# Tuning a minibinder against a Curtobacterium dehydrogenase

The target is 3-hydroxyacyl-CoA dehydrogenase from an unclassified Curtobacterium, possibly just one domain of it.

Target sequence: MAEEARRIDDAEPMGDVPRLSAVPPPTDVEDTARALGLCVAEILTGSREVDSIARWITDEMHRHLQQRAAVAARARQLGSRSRGRALLRVGSVIVCRPADGVAEATVVVHTRSHARAVAMRLEERQGRWRATAVGVL

Starting binder: NKIEELDEKQAKIAKEALKLAKERSDKVREEFEELGLSEDDLTKLHFKIFVKLAKEILKENGLEVDDNFNV

Predicted structure:
């Protein structure tokens, strides 16, 4: 029996490229942390706007990320780290649950030449996880 | 699509630093449990301590850290 549905699923867009920037709706905290960690790393490299994750972070976190993104942008203007779009990939995701409805996650994000870690604290409300704190290591 | 080209040495150092930071922050959390903090406040404090320790350990091992990012 031969199943070849995946090989036939070769879709060729007719000229419009889908622009998907959705952070997946979280039913799983690991998936939420993975998506947010990647998004934070993209924000700091200038590849993503902070507003794209506004629904998954607090207002205070939004302000901090905006300020940090501005600092990172200035550093790229002054230094040699400025490289078009950075190629970022998630490697490891580590999650623990120190309390009911609270998660702590660390997402290792790789660039071409090194790895960075994004740590976050998340709270669950009504089946959705939202980051209440983030540390970029 | 695997990231096998990344410097395994840096990745290993980062993982060990995160482990050590977790161990140390857990011990500090145990000390703070005697202060009568709410569970919510305790977990917020615990996370801040973890981030601070992780950055310190990464720096001690010669890795670049983001000194200006505060939660």
């Amino acid at each position: 029996m031969a199943e070849e549905a995946r090989r036939i699923d070769d879709a060729e867009p007719m000229g419009d490229v889908p622009r998907l920037s959705a952070v997946p709706p979280p039913t799983d905290v690991e998936d939420t942390a993975r998506a947010l960690g990647l998004c934070v790393a993209e924000i700091l490299t200038g590849s993503r706007e902070v507003d794209s994750i506004a629904r998954w972070i607090t207002d205070e976190m939004h302000r901090h990320l905006q300020q940090r993104a501005a600092v990172a942008a200035r550093a790229r203007q002054l230094g040699s780290r400025s490289r078009g779009r950075a190629l970022l990939r998630v490697g490891s995701v580590i999650v623990c649950r120190p309390a009911d409805g609270v998660a702590e996650a660390t997402v290792v994000v790789h660039t071409r030449s090194h790895a960075r870690a994004v740590a976050m604290r998340l709270e669950e409300r009504q089946g959705r996880w939202r980051a209440t704190a983030v540390g970029v290591l | 699509n695997k990231i096998e080209e990344l410097d395994e040495k840096q990745a290993k150092i980062a993982k060990e630093a995160l482990k050590l930071a977790k161990e140390r922050s857990d011990k500090v959390r145990e000390e703070f449990e005697e202060l009568g903090l709410s569970e919510d406040d305790l977990t917020k404090l615990h996370f801040k301590i973890f981030v601070k320790l992780a950055k310190e350990i990464l720096k001690e091992n010669g890795l670049e850290v983001d000194d200006n990012f505060n939660v």

Every structure and outcome here is a computed prediction, and none comes from the lab.

## The start of helix 1

The first variant carries the mutation L6Y in the binder's helix 1, where the leucine only grazes the target's S113. Predicted affinity rises, and this becomes the template, the best design so far on which new variants are built. The tyrosine brushes target H114 as well as S113, too little to explain the gain. A change at the binder's other end may matter more: its F69 now rests against target A41 and L44.

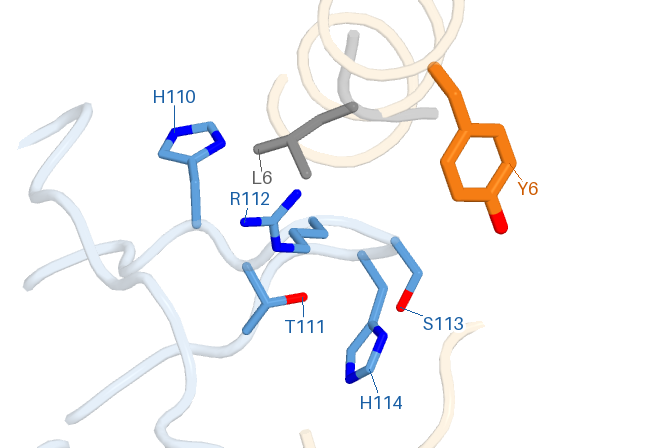
L6Y near target S113 and H114, with the old side chain in gray, the new one in orange and target residues in blue. Dashes in these pictures mark polar contacts in a single prediction; a bond that most other predictions lack is treated as absent in the text.

## Helix 2 and the C-terminal loop

Next comes L18V/F47M. L18, in helix 1, lies against target T106, while F47, in helix 2, covers the target's strands at E104, A119, M120, R121, A133 and V134. Predicted affinity falls sharply, and the model cannot place the binder with confidence. A flexible methionine may be a poor substitute for a broad, flat ring, though the shorter side chain at 18 could also contribute.

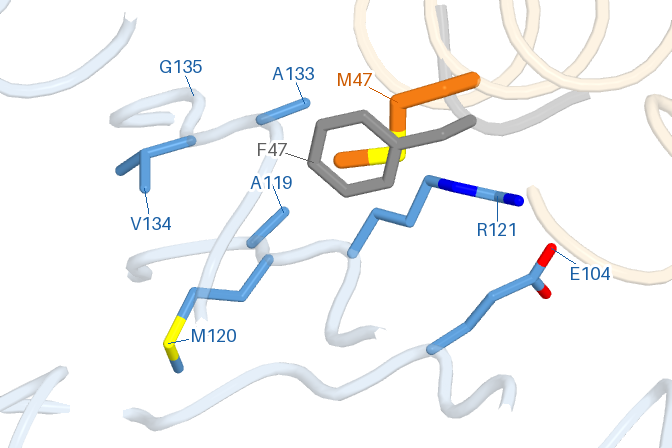
F47M among target E104, A119, R121 and V134.

F47L/F69E pairs the same helix position with one in the binder's loop, where F69 nestles among target A41, L44, T45, R116, V118 and V136. The pair is predicted to be highly deleterious, leaving no reliable complex. Leucine offers less surface than phenylalanine, and glutamate brings charge to a largely nonpolar site. Either could be responsible.

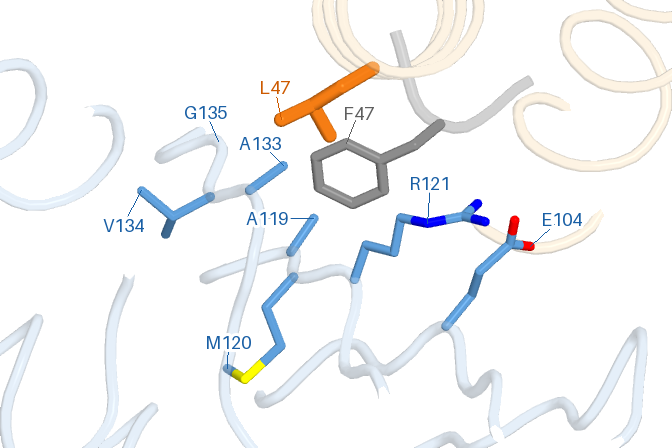
F47L beside target A119, M120, R121 and A133.

K44V/F47I/F69G changes both phenylalanines along with the binder's K44, which leans on target R121. This variant is expected to be a far weaker binder, and its position on the target is uncertain. Glycine leaves nothing to fill the site at 69, and valine and isoleucine both favor helices less than the residues they replace. These effects cannot be separated here.

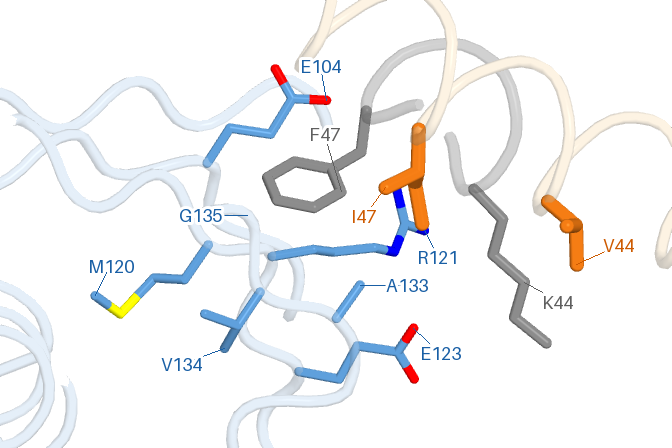
F47I and K44V near target E104, R121 and E123.

F50K replaces a helix 2 ring that sits against target A119. By the model, the variant is much less likely to bind. The lysine forms a salt bridge with target E104, but the binder shifts, parting its T43 from target P98 and its F69 from target A41. A new charge pair apparently cannot make up for the ring's nonpolar bulk.

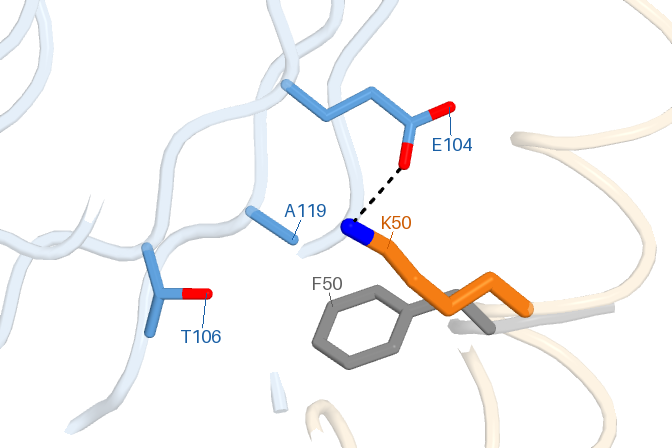
F50K with target E104, T106 and A119.

E39I/F47L/K55L spans helix 2: E39 touches target A99, F47 covers the strand patch, and K55 lies along target L137. The combination is predicted to be very harmful, and no dependable binding mode emerges. Extra hydrophobic residues on either side do not rescue a design with leucine at 47, and may do damage of their own.

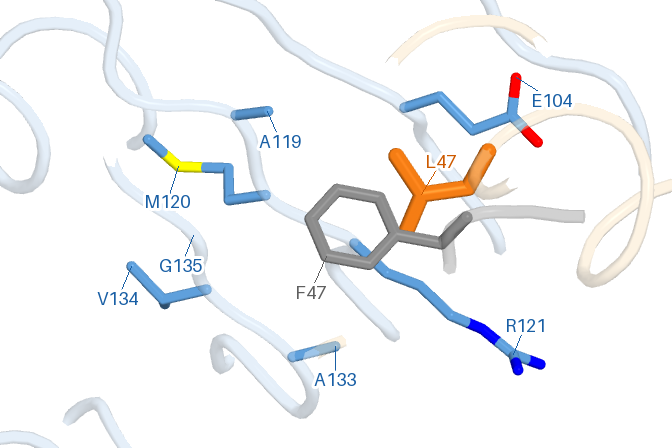
F47L facing target E104, A119, R121 and V134.

In Y6W/V51E/F69W, the original residues are Y6 at the fringe of target S113 and H114, V51 against target G135, and F69 in the site around target L44. Predicted affinity drops steeply, with no trustworthy placement. F47 is intact, so its presence alone is not enough. Glutamate may be hard to bury against G135, or tryptophan may be too large at 69.

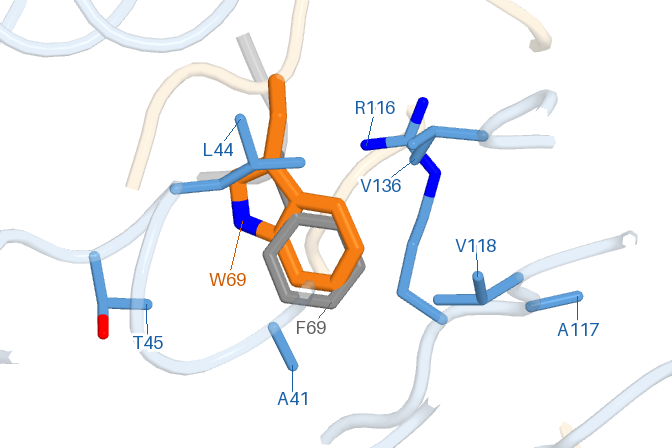
F69W among target A41, L44, T45, R116 and V136.

F50L/A54V alters neighboring turns of helix 2, where F50 meets target A119 and A54 meets target L137. The model expects a much weaker binder. L50 now lies against target E104, and V54 keeps the L137 contact, but the binder's L58 loses it. Valine may crowd that spot. Together with F50K, though, the result suggests that simply being hydrophobic may not suffice at 50.

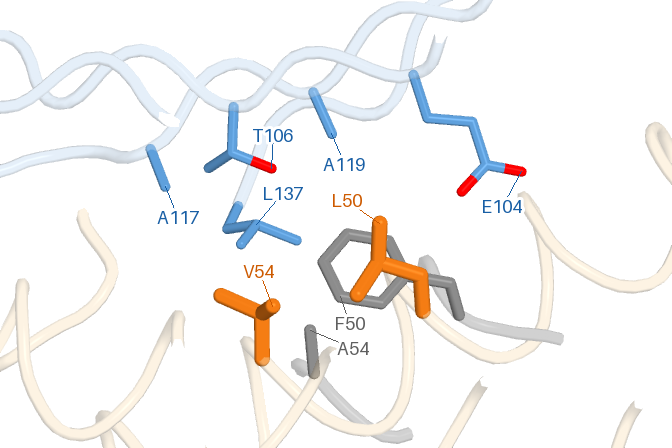
F50L and A54V near target E104, A119 and L137.

## The start of helix 2 and the face of helix 1

L42A trims a helix 2 residue that makes no lasting contact with the target. The mutation is predicted to be strongly deleterious. Alanine makes no contact either, yet the binder's T43 loses target V102 and its F69 loses target A41. L42 perhaps supports the binder's own fold, holding the interface residues in place.

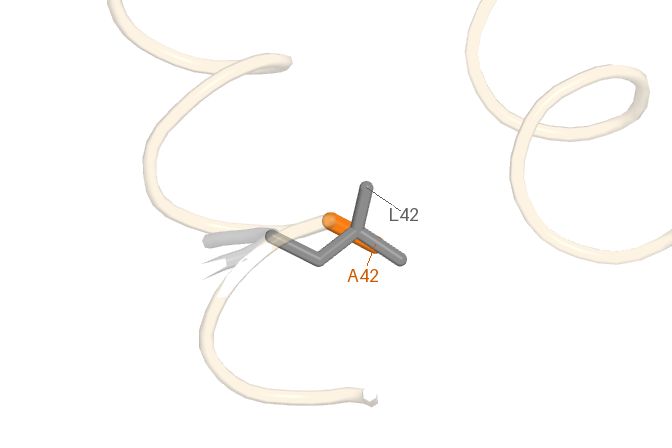
L42A, with no target residue close enough to draw.

A11F/F47A enlarges a helix 1 residue that skims target V108, H110 and A115, and removes the ring over the strand patch. Binding becomes far less likely, according to the model, which finds no convincing arrangement. A ring added elsewhere does not compensate, and might itself clash. Every variant lacking F47 has fared badly, although each also carries other mutations.

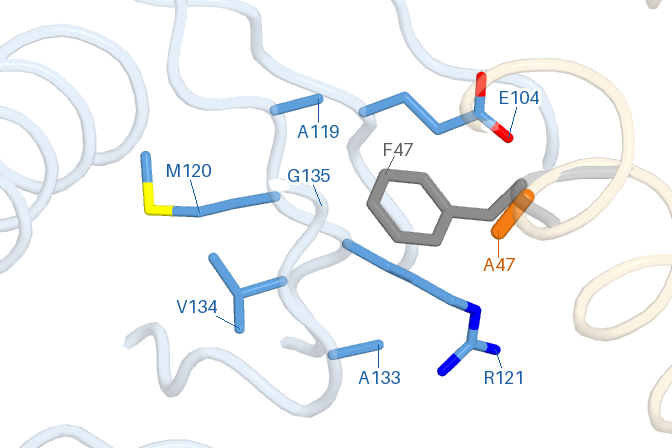
F47A near target A119, R121 and V134, with the variant laid onto the earlier design's pose.

E39A shortens the glutamate that rests on target A99. Predicted affinity falls a long way. The alanine no longer reaches the target, and farther along the helix V51 and A54 lose target G135 and L137, although the binder's D66 gains a salt bridge with target R68. E39 may help seat the whole helix, but its modest contact does not fully explain so large a loss.

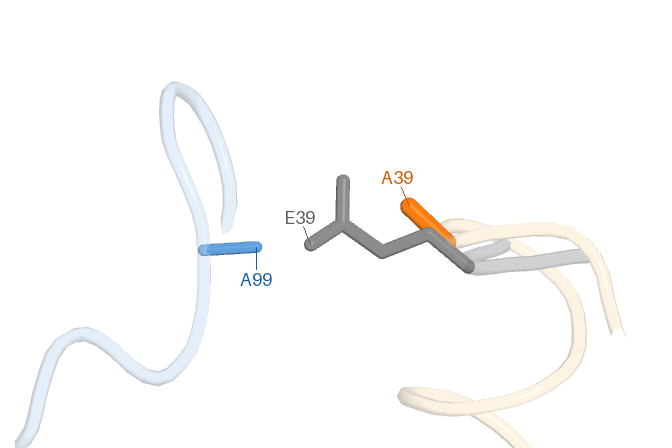
E39A beside target A99.

## The two ends of the binder

D7S/N70F changes D7, which lies against target H110, and N70, whose backbone hydrogen-bonds to target R116. The pair is predicted to be beneficial and joins L6Y in the template. S7 keeps the H110 contact and adds a hydrogen bond to it, while F70 spreads over target A41, T45, V109, T111 and R116.

The binder also shifts. Its I3 reaches target H110 and S113 and its A14 reaches T106, while L18, K22 and R29 let go of the target. Firmer anchoring at the ends plausibly outweighs those losses, but neither mutation can claim the credit alone.

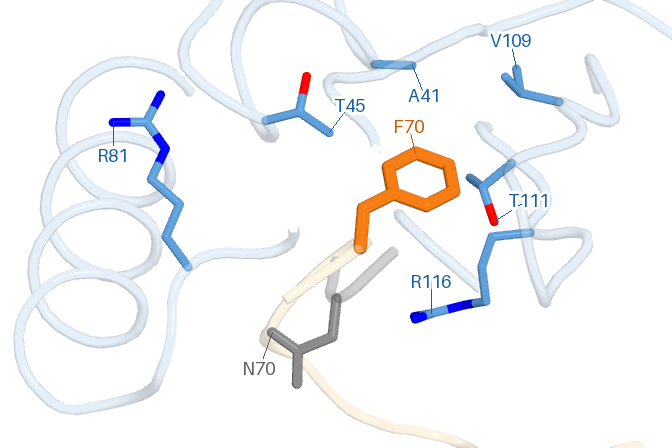
N70F among target A41, T45, V109, T111 and R116.

## The polar side of helix 2

D40R/H46K puts positive charge at two positions. D40 forms a salt bridge with target R121 but sits close to the like-charged E123, and H46 hydrogen-bonds to target E104. The change is predicted to be neutral, so the template stays. In a shifted pose, R40 pairs with E123 and K46 with E104. Each position seems to trade one workable polar interaction for another.

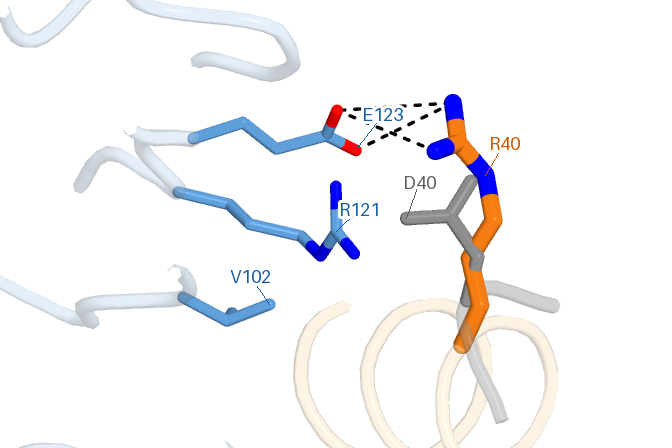
D40R with target V102, R121 and E123.

Y6H/H46Y swaps two ring types. In the template, Y6 rests on target H114 and H46 donates its hydrogen bond to target E104. Predicted affinity falls. The binder moves, H6 only grazes target S113, and Y46 touches E104 without the hydrogen bond. Position 46 may need a polar link to E104, which histidine and lysine both supply, though the lost contact at 6 could matter too.

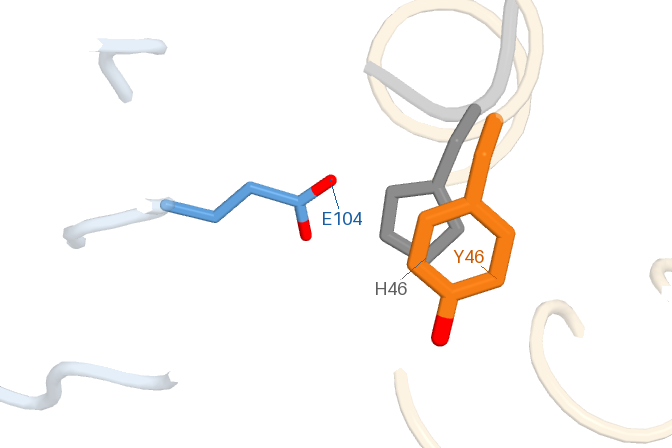
H46Y next to target E104.

## Helix 1 and the loop around target R116

A14I/N68E/F70P starts from A14 against target T106, N68 loosely near target V71 and A75, and F70 across the patch from target A41 to R116. The variant is expected to be a stronger binder, and it becomes the template.

With the pose adjusted, I14 lies on target A115 and R116, E68 rests on target A75 and hydrogen-bonds through its backbone to R116, and P70 sits against target H114 and R116. The binder's E8 also gains a salt bridge with target R89. Closing in on R116 from both helix and loop may be the benefit, with proline perhaps stiffening the tail. Evidently, position 70 does not require an aromatic ring in this setting.

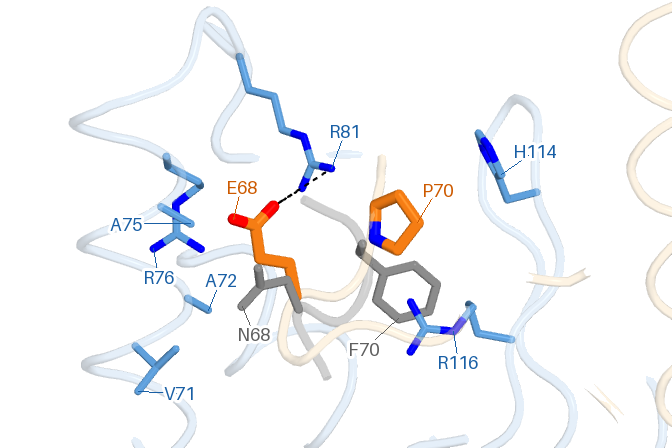
F70P and N68E near target A75, H114 and R116.

L20I changes a helix 1 residue with no stable target contact. It is predicted to be harmless but no improvement, and is not carried forward. Isoleucine also stays clear of the target and probably does much the same job within the binder.

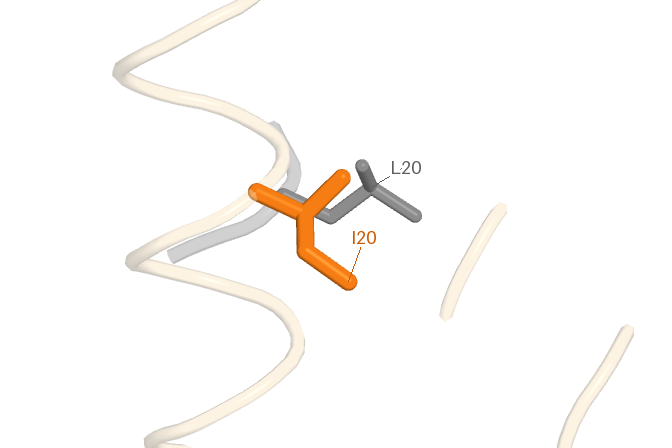
L20I, with no target residue near enough to show.

## What this target wants

The best design carries L6Y/D7S/A14I/N68E/N70P. Its interface is modelled with confidence, and its predicted affinity is far above that of the starting binder.

Final binder: NKIEEYSEKQAKIIKEALKLAKERSDKVREEFEELGLSEDDLTKLHFKIFVKLAKEILKENGLEVDDEFPV

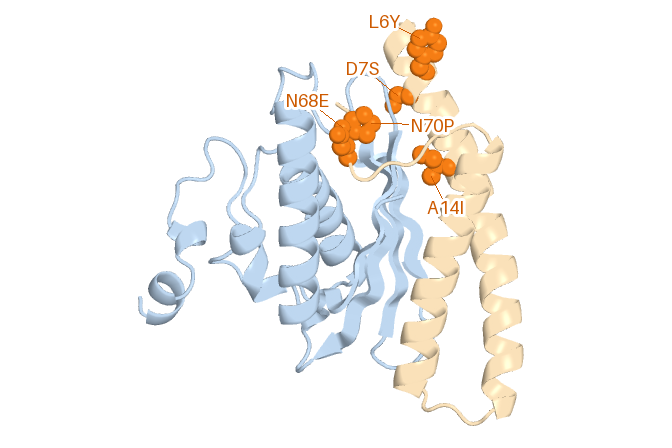
The whole final complex, with the target in pale blue, the binder in pale orange and side chains that differ from the start as orange spheres.

The predictions favor two phenylalanine anchors: F47 on the target's strands around A119, R121 and V134, and F69 against target A41, L44 and T45. Neither was mutated alone, but every variant replacing one fares much worse. Along helix 2, they also favor keeping E39, L42 and F50, with small nonpolar residues at 51 and 54 facing target G135 and L137. Position 46 appears to suit a hydrogen-bond donor or positive charge for target E104, while position 40 can pair with either target R121 or E123.

The predicted gains come from helix 1 and the C-terminal loop, around the target's H110 to R116 stretch. The favored combination has tyrosine at 6, a small hydrogen-bonding residue at 7, a larger hydrophobic one at 14, glutamate at 68 and proline at 70.

The predictions argue against putting charge in place of the nonpolar contacts at 50, 51 and 69, and against trimming a residue just because it has little or no contact with the target. They also give no reason to count a new salt bridge as progress when it costs packing elsewhere.